# Shaping an antibody against an adhesin operon regulatory protein

The binder covers a surface formed by two parts of the target, an adhesin operon regulatory protein from unclassified Caudoviricetes. One is a loop near the start of the sequence. The other is a patch of helix and connecting loop, where an aspartate lies alongside leucines. The binder is an antibody Fv with a heavy chain (HC) and a light chain (LC).

Target sequence, possibly one domain of the protein: MKHLIQGQESKESLDLLMSLTSIRSDKMINALHRHYVDGLAIDHLVNGLNVDEANFRRVDKIINNTAETINNYNELQRSVK

Starting design: VH: EVQLVQSGAEVKKPGSSVKVSCKASGGSISDKFTNWVRQAPGQGLEWMGGIFAEFDAINYAQKFQGRVTITADESTSTAYMELSSLRSEDTAVYFCARPGTGGRWLFEIWGQGTMVTVSS VL: QSVLTQPPSASGTPGLRVTISCSGSSSKAGFFNFNWYQHLPGTAPKLLIHSNNKRASGVPDRFSGSKSGTSASLAISGLQSEDEADYYCAAVDKNGEPLVFGGGTKLTVL

Here is the predicted structure of the unmutated complex.
Amino acid sequence: MKHLIQGQESKESLDLLMSLTSIRSDKMINALHRHYVDGLAIDHLVNGLNVDEANFRRVDKIINNTAETINNYNELQRSVK
Amino acid sequence: EVQLVQSGAEVKKPGSSVKVSCKASGGSISDKFTNWVRQAPGQGLEWMGGIFAEFDAINYAQKFQGRVTITADESTSTAYMELSSLRSEDTAVYFCARPGTGGRWLFEIWGQGTMVTVSS
Amino acid sequence: QSVLTQPPSASGTPGLRVTISCSGSSSKAGFFNFNWYQHLPGTAPKLLIHSNNKRASGVPDRFSGSKSGTSASLAISGLQSEDEADYYCAAVDKNGEPLVFGGGTKLTVL
């Protein structure tokens, strides 16, 4: 399920999410910033930045799963507290 | 520090077009989305569309699709919004806006606004 | 289409606290990052709060924001006469567009 919104995310929050993953490629990190912070669609990443679409979609799934896990953790914390 | 300076007020007849300019100084027009927002008298703010000129990425709000054209000229550091088939309800102040250091939708930098009056 | 609903008006007393609500129409409001703008008619809007609760540069700490479920709230403590303005919440829907503004709240300081 998609938990991050194109153009809506902050650099700080995206960097925190990435710190919880094994994503280390500078090209993929830049692609995530361009997409989620700057608001570029995937086809502009592919055509304008020579990003491999399949690899970006794999990395995107990882970061969205991480965001989902954090959201689920926060939901449980609110209901227990 | 980037500043946005817009063209002057315009009076237009129904059925005509208007083209409002938004010039960036102290920075580039092309390295972030430039957005267009309007406010009709007594109404709220309304996003119309935007352009990220470096990548030729252009988005329009559905309400304005087919009537609005957003462009940019990197050589003059200027974005443009053209609204065609003008009606009296298009009377509004038109703003350009862009992000500062934050994400696309954080409009930290605004032009001064351009009043467009549509009357017969 | 997502709709952001605000009360059309609010009032407060100098020195006290006022809150302005913003309700999203989508059950997935947890994907919305709510921003708040101050607008004095005749001027450009000014970003106050972004990412639900973060103040924009130069915004006094008496302005604060919060999100709960599908709703957002702007609070102004130590209310001052110059805070009399229109206030707009803004968010994108889960698809990343369009940007939607709330209908605006006219704040009167009495």

All structures and binding effects here are computed, not measured. Numbering is sequential along each chain, and binder residues always carry HC or LC. Each round makes a substitution in the current lead, initially the starting design, and is judged against that lead.

## LC N33G

What happens when LC Asn33 in CDR-L1 becomes glycine? Predicted binding is far weaker. The asparagine rests against target Gln8, and without its side chain the antibody cannot be placed reliably. Lost packing or a more flexible loop could be responsible. The asparagine stays.

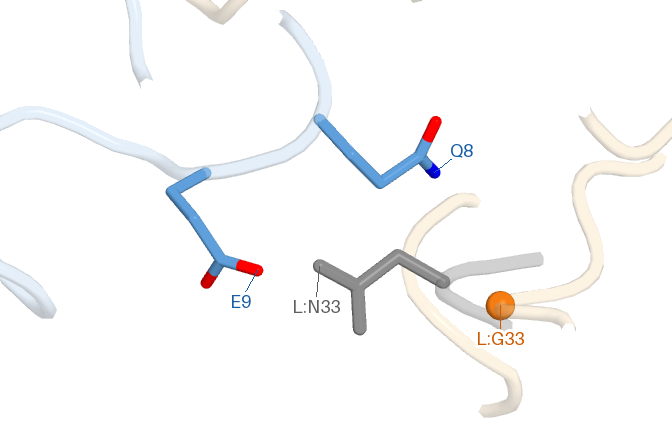
LC N33G near target Gln8 and Glu9, with the old side chain in gray, the new residue in orange and target residues in blue. Only one of the repeated predictions is pictured each time, with dashes for its possible hydrogen bonds; the text goes by what most predictions agree on, which may be fewer bonds.

## LC K28S

Does serine in place of LC Lys28 make a difference? Predicted binding is essentially unchanged, and the lysine is kept. Neither residue at this CDR-L1 position holds a steady contact with the target, which probably explains why removing the charge matters so little.

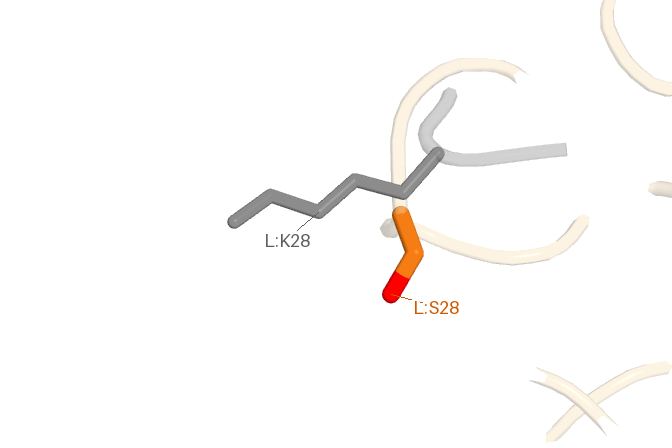
LC K28S, with the earlier binder superimposed on the new pose and no target residue close enough to draw.

## HC F52A

Can alanine stand in for HC Phe52 in CDR-H2? The substitution is predicted to impair binding and is dropped. The ring lies against target Asp38 and Leu40, whereas alanine makes no lasting contact.

Neighbors find new partners, with HC Phe33 reaching target Leu40, for example. However, HC Lys32 loses its salt bridge to target Asp38, HC Phe33 leaves Gly39, and HC Phe55 leaves Leu49. The missing ring seems to help organize this whole patch.

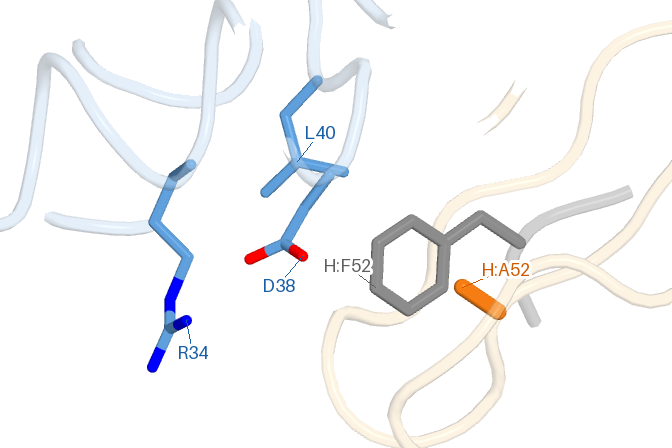
HC F52A with target Arg34, Asp38 and Leu40.

## LC F32Q

How does glutamine fare in place of LC Phe32 in CDR-L1? The variant is a better predicted binder and becomes the current lead. Phenylalanine only grazes target Ile5, while glutamine settles against it, and HC Phe55 gains contact with target Gly48. Although its tip is polar, glutamine has a flexible hydrocarbon stem, which may fit beside isoleucine more easily than a rigid ring does.

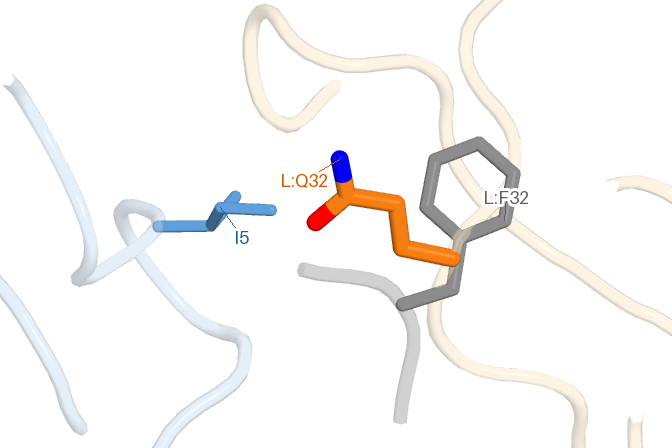
LC F32Q beside target Ile5.

## HC D56L

What if HC Asp56 in CDR-H2 becomes leucine? Predicted binding stays about the same, so aspartate remains. Both side chains merely brush target His44, and a hydrophobic group apparently finds little surface to bury here.

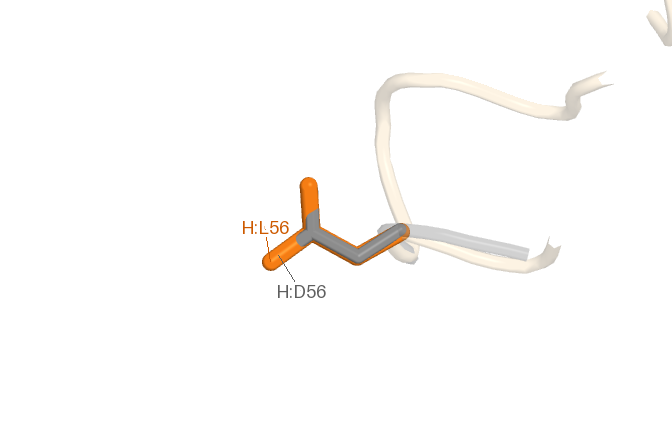
HC D56L, with no target residue near enough to show.

## HC D56Y

Would tyrosine at HC Asp56 behave differently? It has no appreciable effect on predicted binding and is not adopted. Despite its longer reach and aromatic ring, tyrosine has only the same glancing contact with target His44.

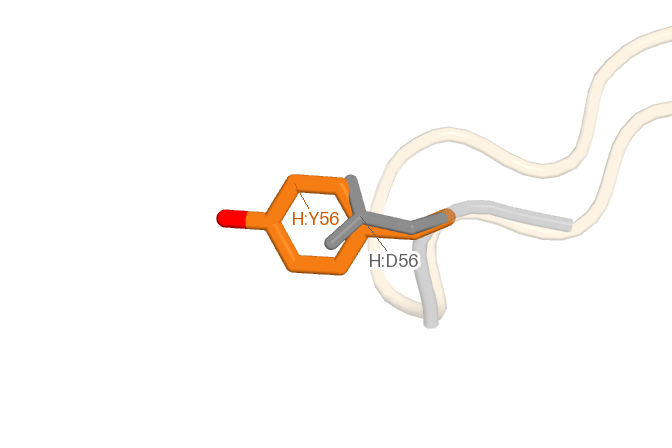
HC D56Y, with no target residue within drawing range.

## HC F33N

What follows when HC Phe33 in CDR-H1 becomes asparagine? This is predicted to impair binding severely, and the current lead stands. The ring lies against target Gly39, while the variant has no dependable bound arrangement. Glycine leaves its backbone exposed, offering a surface that a broad ring may cover better than a small amide.

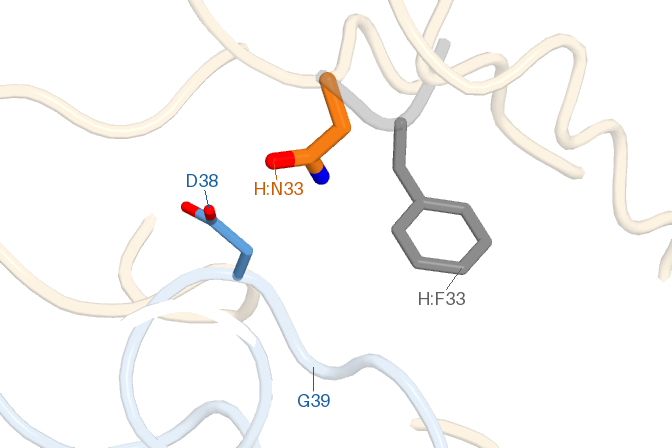
HC F33N with target Asp38 and Gly39.

## HC F52Y

How does tyrosine compare with HC Phe52? Predicted binding is weaker, so phenylalanine is retained. Tyrosine keeps the contact with target Leu40, adds packing against Asp38 and forms a hydrogen bond to Arg34.

Nearby, though, HC Phe55 loses its backbone hydrogen bond to target His44 and its contact with Gly48. Accommodating the hydroxyl may shift CDR-H2, costing more than the new bond supplies.

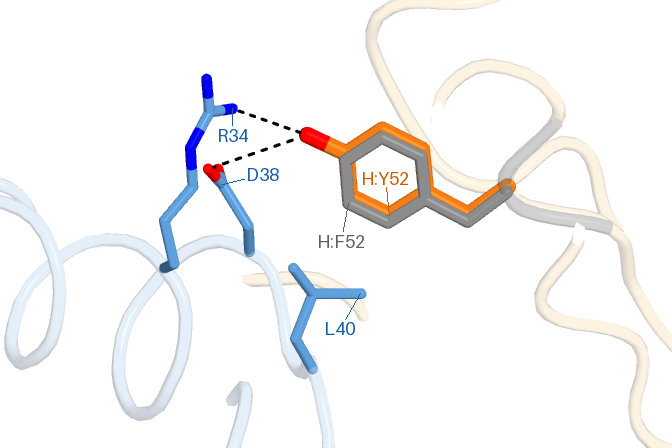
HC F52Y among target Arg34, Asp38 and Leu40.

## HC F33R

What does arginine do in place of HC Phe33? It gives a far poorer predicted binder and is set aside. The ring's contact with target Gly39 gives way to a complex that cannot be modelled with confidence. Target Asp38 is close by, but a positive charge apparently cannot make up for the ring's shape.

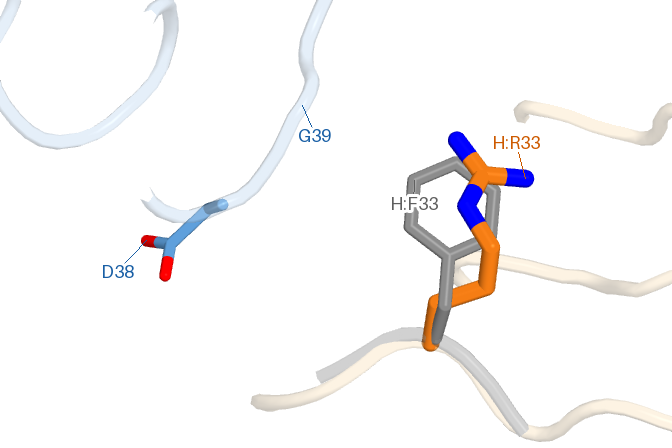
HC F33R superimposed on the earlier design's pose, with target Asp38 and Gly39.

## HC K32T

What is the effect of threonine at HC Lys32 in CDR-H1? Predicted binding weakens, and lysine stays. The salt bridge to target Asp38 disappears, and threonine finds no stable partner. HC Arg104 now packs against that aspartate, but this does not seem to replace the pairing made by lysine's long, positively charged side chain.

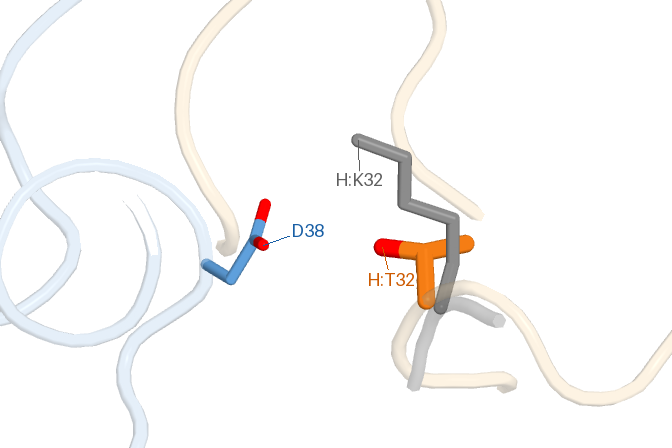
HC K32T beside target Asp38.

## LC N33Y

What happens when LC Asn33 becomes tyrosine? The substitution is predicted to improve binding and joins LC F32Q in the current lead. Asparagine contacts target Gln8, whereas tyrosine spans Ile5, Gln8 and Glu9 and hydrogen-bonds to Glu9.

HC Trp105 also gains hydrogen bonds to the backbone of target Gln6 and Gly7. LC Asn35 bonds to target Gln8, although LC Val92 loses touch with it. Together with the glycine result, this suggests that the target loop favors a side chain here that is large enough to lie along it.

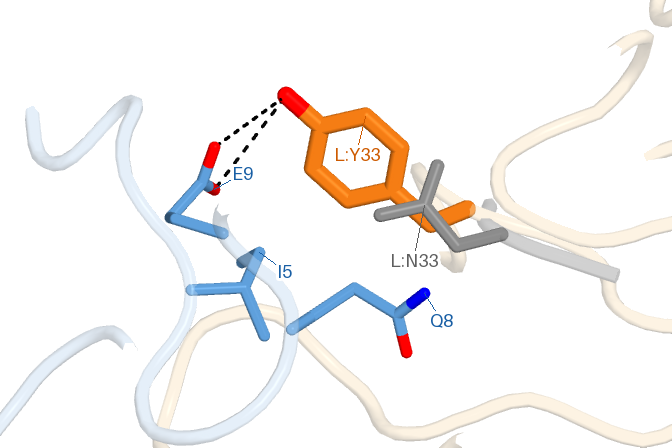
LC N33Y with target Ile5, Gln8 and Glu9.

## HC D56G

Does it matter if HC Asp56 is reduced to glycine? Predicted binding hardly moves, and the current lead is unchanged. With or without a side chain, this position only skims target His44, so the aspartate probably contributes little to the interface.

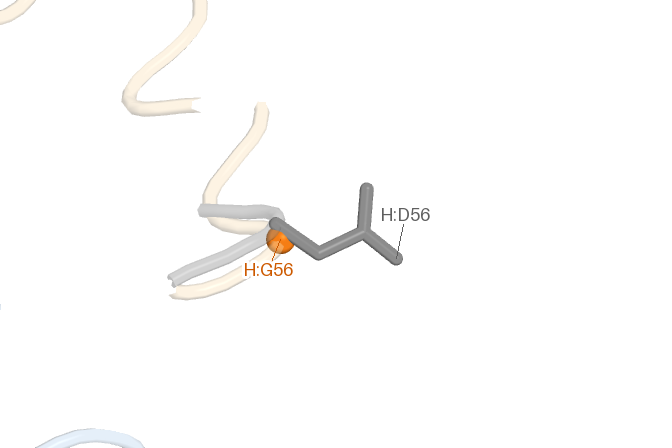
HC D56G, with no target residue close enough to appear.

## LC N35Q

What comes of lengthening LC Asn35 in CDR-L1 to glutamine? The result is a poorer predicted binder, which is not carried forward. The hydrogen bond to target Gln8 is lost, and glutamine makes no steady contact of its own.

LC Val92 regains target Gln8, but HC Trp105 loses its bonds to Gln6 and Gly7, and LC Tyr33 slips off Ile5. An extra methylene may put the same amide group in a place that disturbs its neighbors.

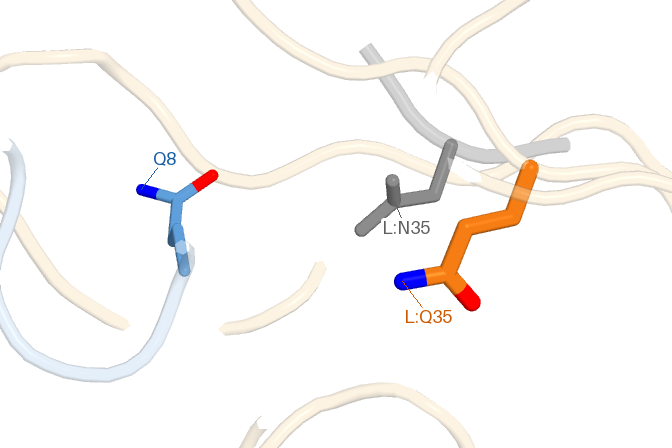
LC N35Q beside target Gln8.

## HC F33T

Can threonine take the place of HC Phe33? Predicted binding is much weaker, so the ring stays. Phenylalanine contacts target Asp38 and Gly39 in the current lead, while the variant yields no trustworthy placement. A short, branched side chain probably cannot cover the same stretch.

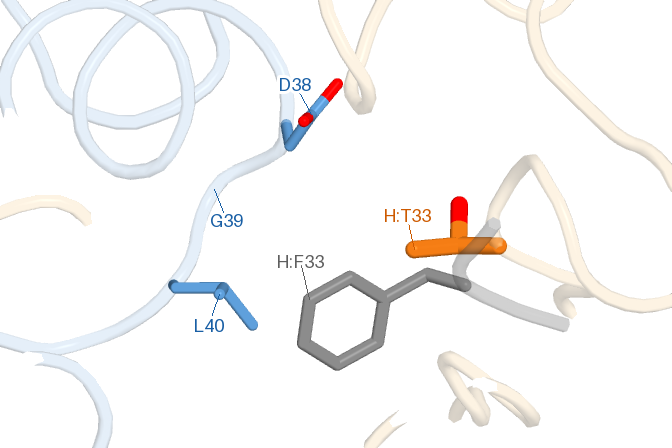
HC F33T with target Asp38, Gly39 and Leu40.

## HC G103F

What if HC Gly103 in CDR-H3 becomes phenylalanine? The change is predicted to impair binding and is discarded. Glycine lightly touches target Gly7, Glu9 and Val37, and the ring packs against these as well as Gln8.

HC Arg104 and LC Val92 also gain packing, but hydrogen bonds are lost between HC Trp105 and target Gln6, and between LC Asn35 and target Gln8. The added bulk may push these polar partners out of alignment.

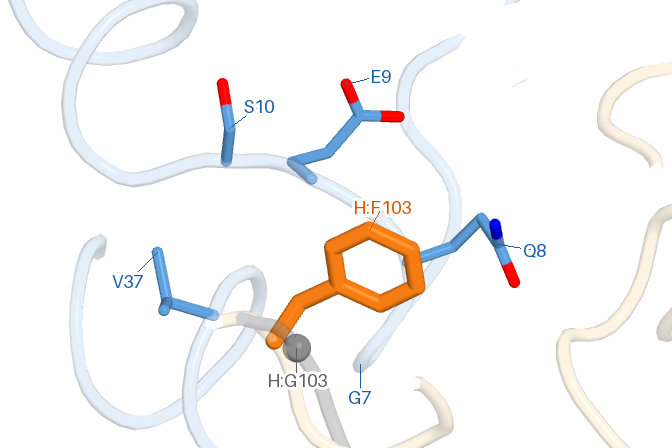
HC G103F with target Gly7, Gln8, Glu9, Ser10 and Val37.

## HC G103A

And what does alanine do at HC Gly103? Predicted binding is stronger, and the substitution enters the current lead. In place of glycine's faint contacts, alanine sits against target Gln8, with no other contacts gained or lost. A methyl group plausibly fills a space too tight for phenylalanine, and it may also steady the loop.

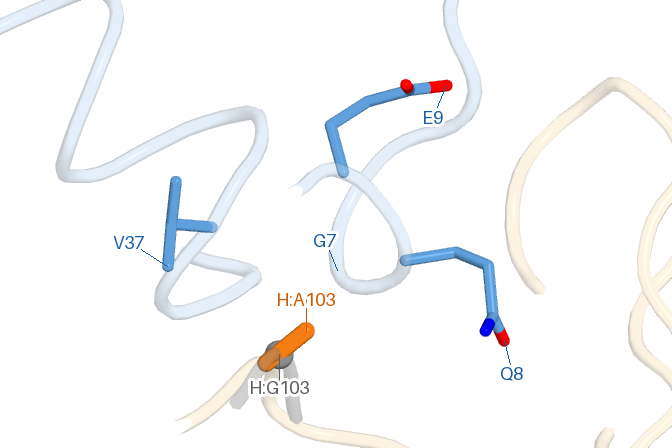
HC G103A with target Gly7, Gln8, Glu9 and Val37.

## HC F33L

How does leucine fare at HC Phe33? This variant is a much poorer predicted binder, and phenylalanine is kept. Without the ring against target Gly39, no convincing bound arrangement emerges. Since leucine is also nonpolar, hydrophobicity alone appears insufficient, and the ring's size and flatness are likely to matter.

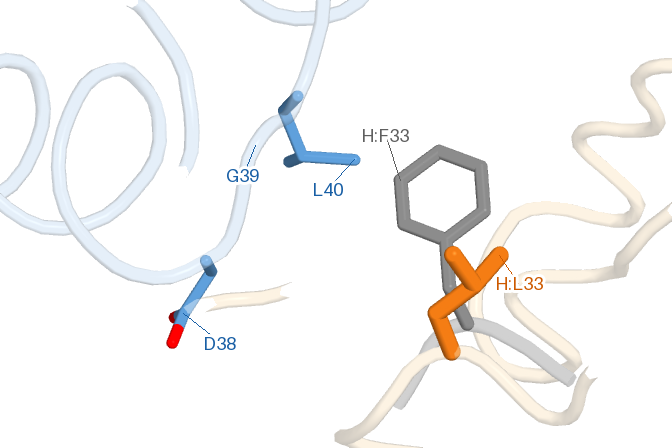
HC F33L with target Asp38, Gly39 and Leu40.

## HC D56G

Does glycine at HC Asp56 act differently now that HC Ala103 is present? Predicted binding is again about level, and aspartate remains. Either residue makes only marginal contact with target His44.

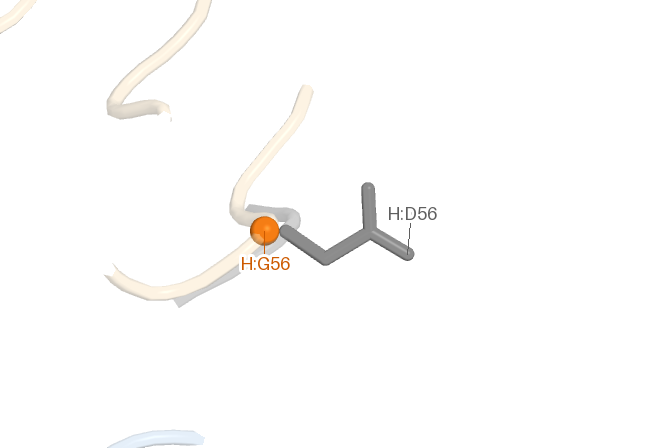
HC D56G, with no target residue near enough to be drawn.

## LC F32Q + LC N33Y + HC G103A

The best design carries these three substitutions. Its predicted binding is far stronger than that of the starting design, and its interface is modelled with moderate confidence.

Final design: VH: EVQLVQSGAEVKKPGSSVKVSCKASGGSISDKFTNWVRQAPGQGLEWMGGIFAEFDAINYAQKFQGRVTITADESTSTAYMELSSLRSEDTAVYFCARPGTGARWLFEIWGQGTMVTVSS VL: QSVLTQPPSASGTPGLRVTISCSGSSSKAGFQYFNWYQHLPGTAPKLLIHSNNKRASGVPDRFSGSKSGTSASLAISGLQSEDEADYYCAAVDKNGEPLVFGGGTKLTVL

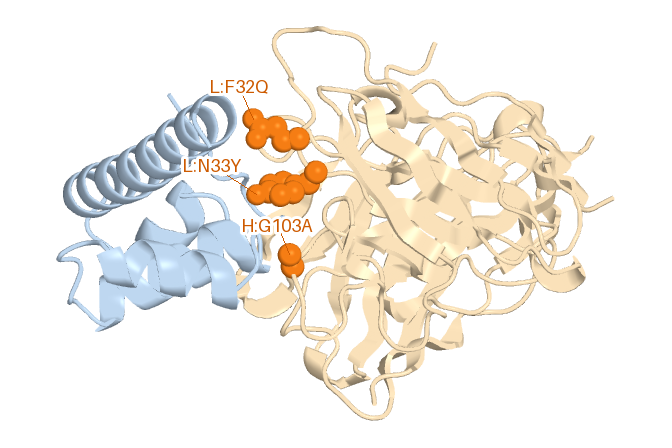
The whole final complex, with the target in pale blue, the binder in pale orange and side chains that differ from the start as orange spheres.

## What this target wants from a binder

Around target Asp38, Gly39 and Leu40, the predictions favor a positive charge beside aromatic rings. HC Lys32 supplies the salt bridge, HC Phe33 covers the glycine and HC Phe52 meets the leucine. HC Phe55 and HC Ala57 extend this patch toward target His44, Gly48 and Leu49, although neither is tested by substitution.

Along the target loop from Ile5 to Glu9, they favor close fit combined with hydrogen bonding: a flexible LC Gln32, a large ring with a polar tip at LC Tyr33, a short amide at LC Asn35 and a small HC Ala103. HC Arg104 and HC Trp105, also untested, form backbone hydrogen bonds with target Gly7.

The predictions argue against replacing HC Phe33 with a nonaromatic residue, shrinking HC Phe52 or giving it a hydroxyl, and giving up the HC Lys32 salt bridge. They also disfavor glycine at LC position 33, a longer amide at LC position 35 and a bulky ring at HC position 103. LC Lys28 and HC Asp56 tolerate the substitutions tried but offer no predicted gain. Across this surface, added contacts seem to help when the surrounding hydrogen bonds survive.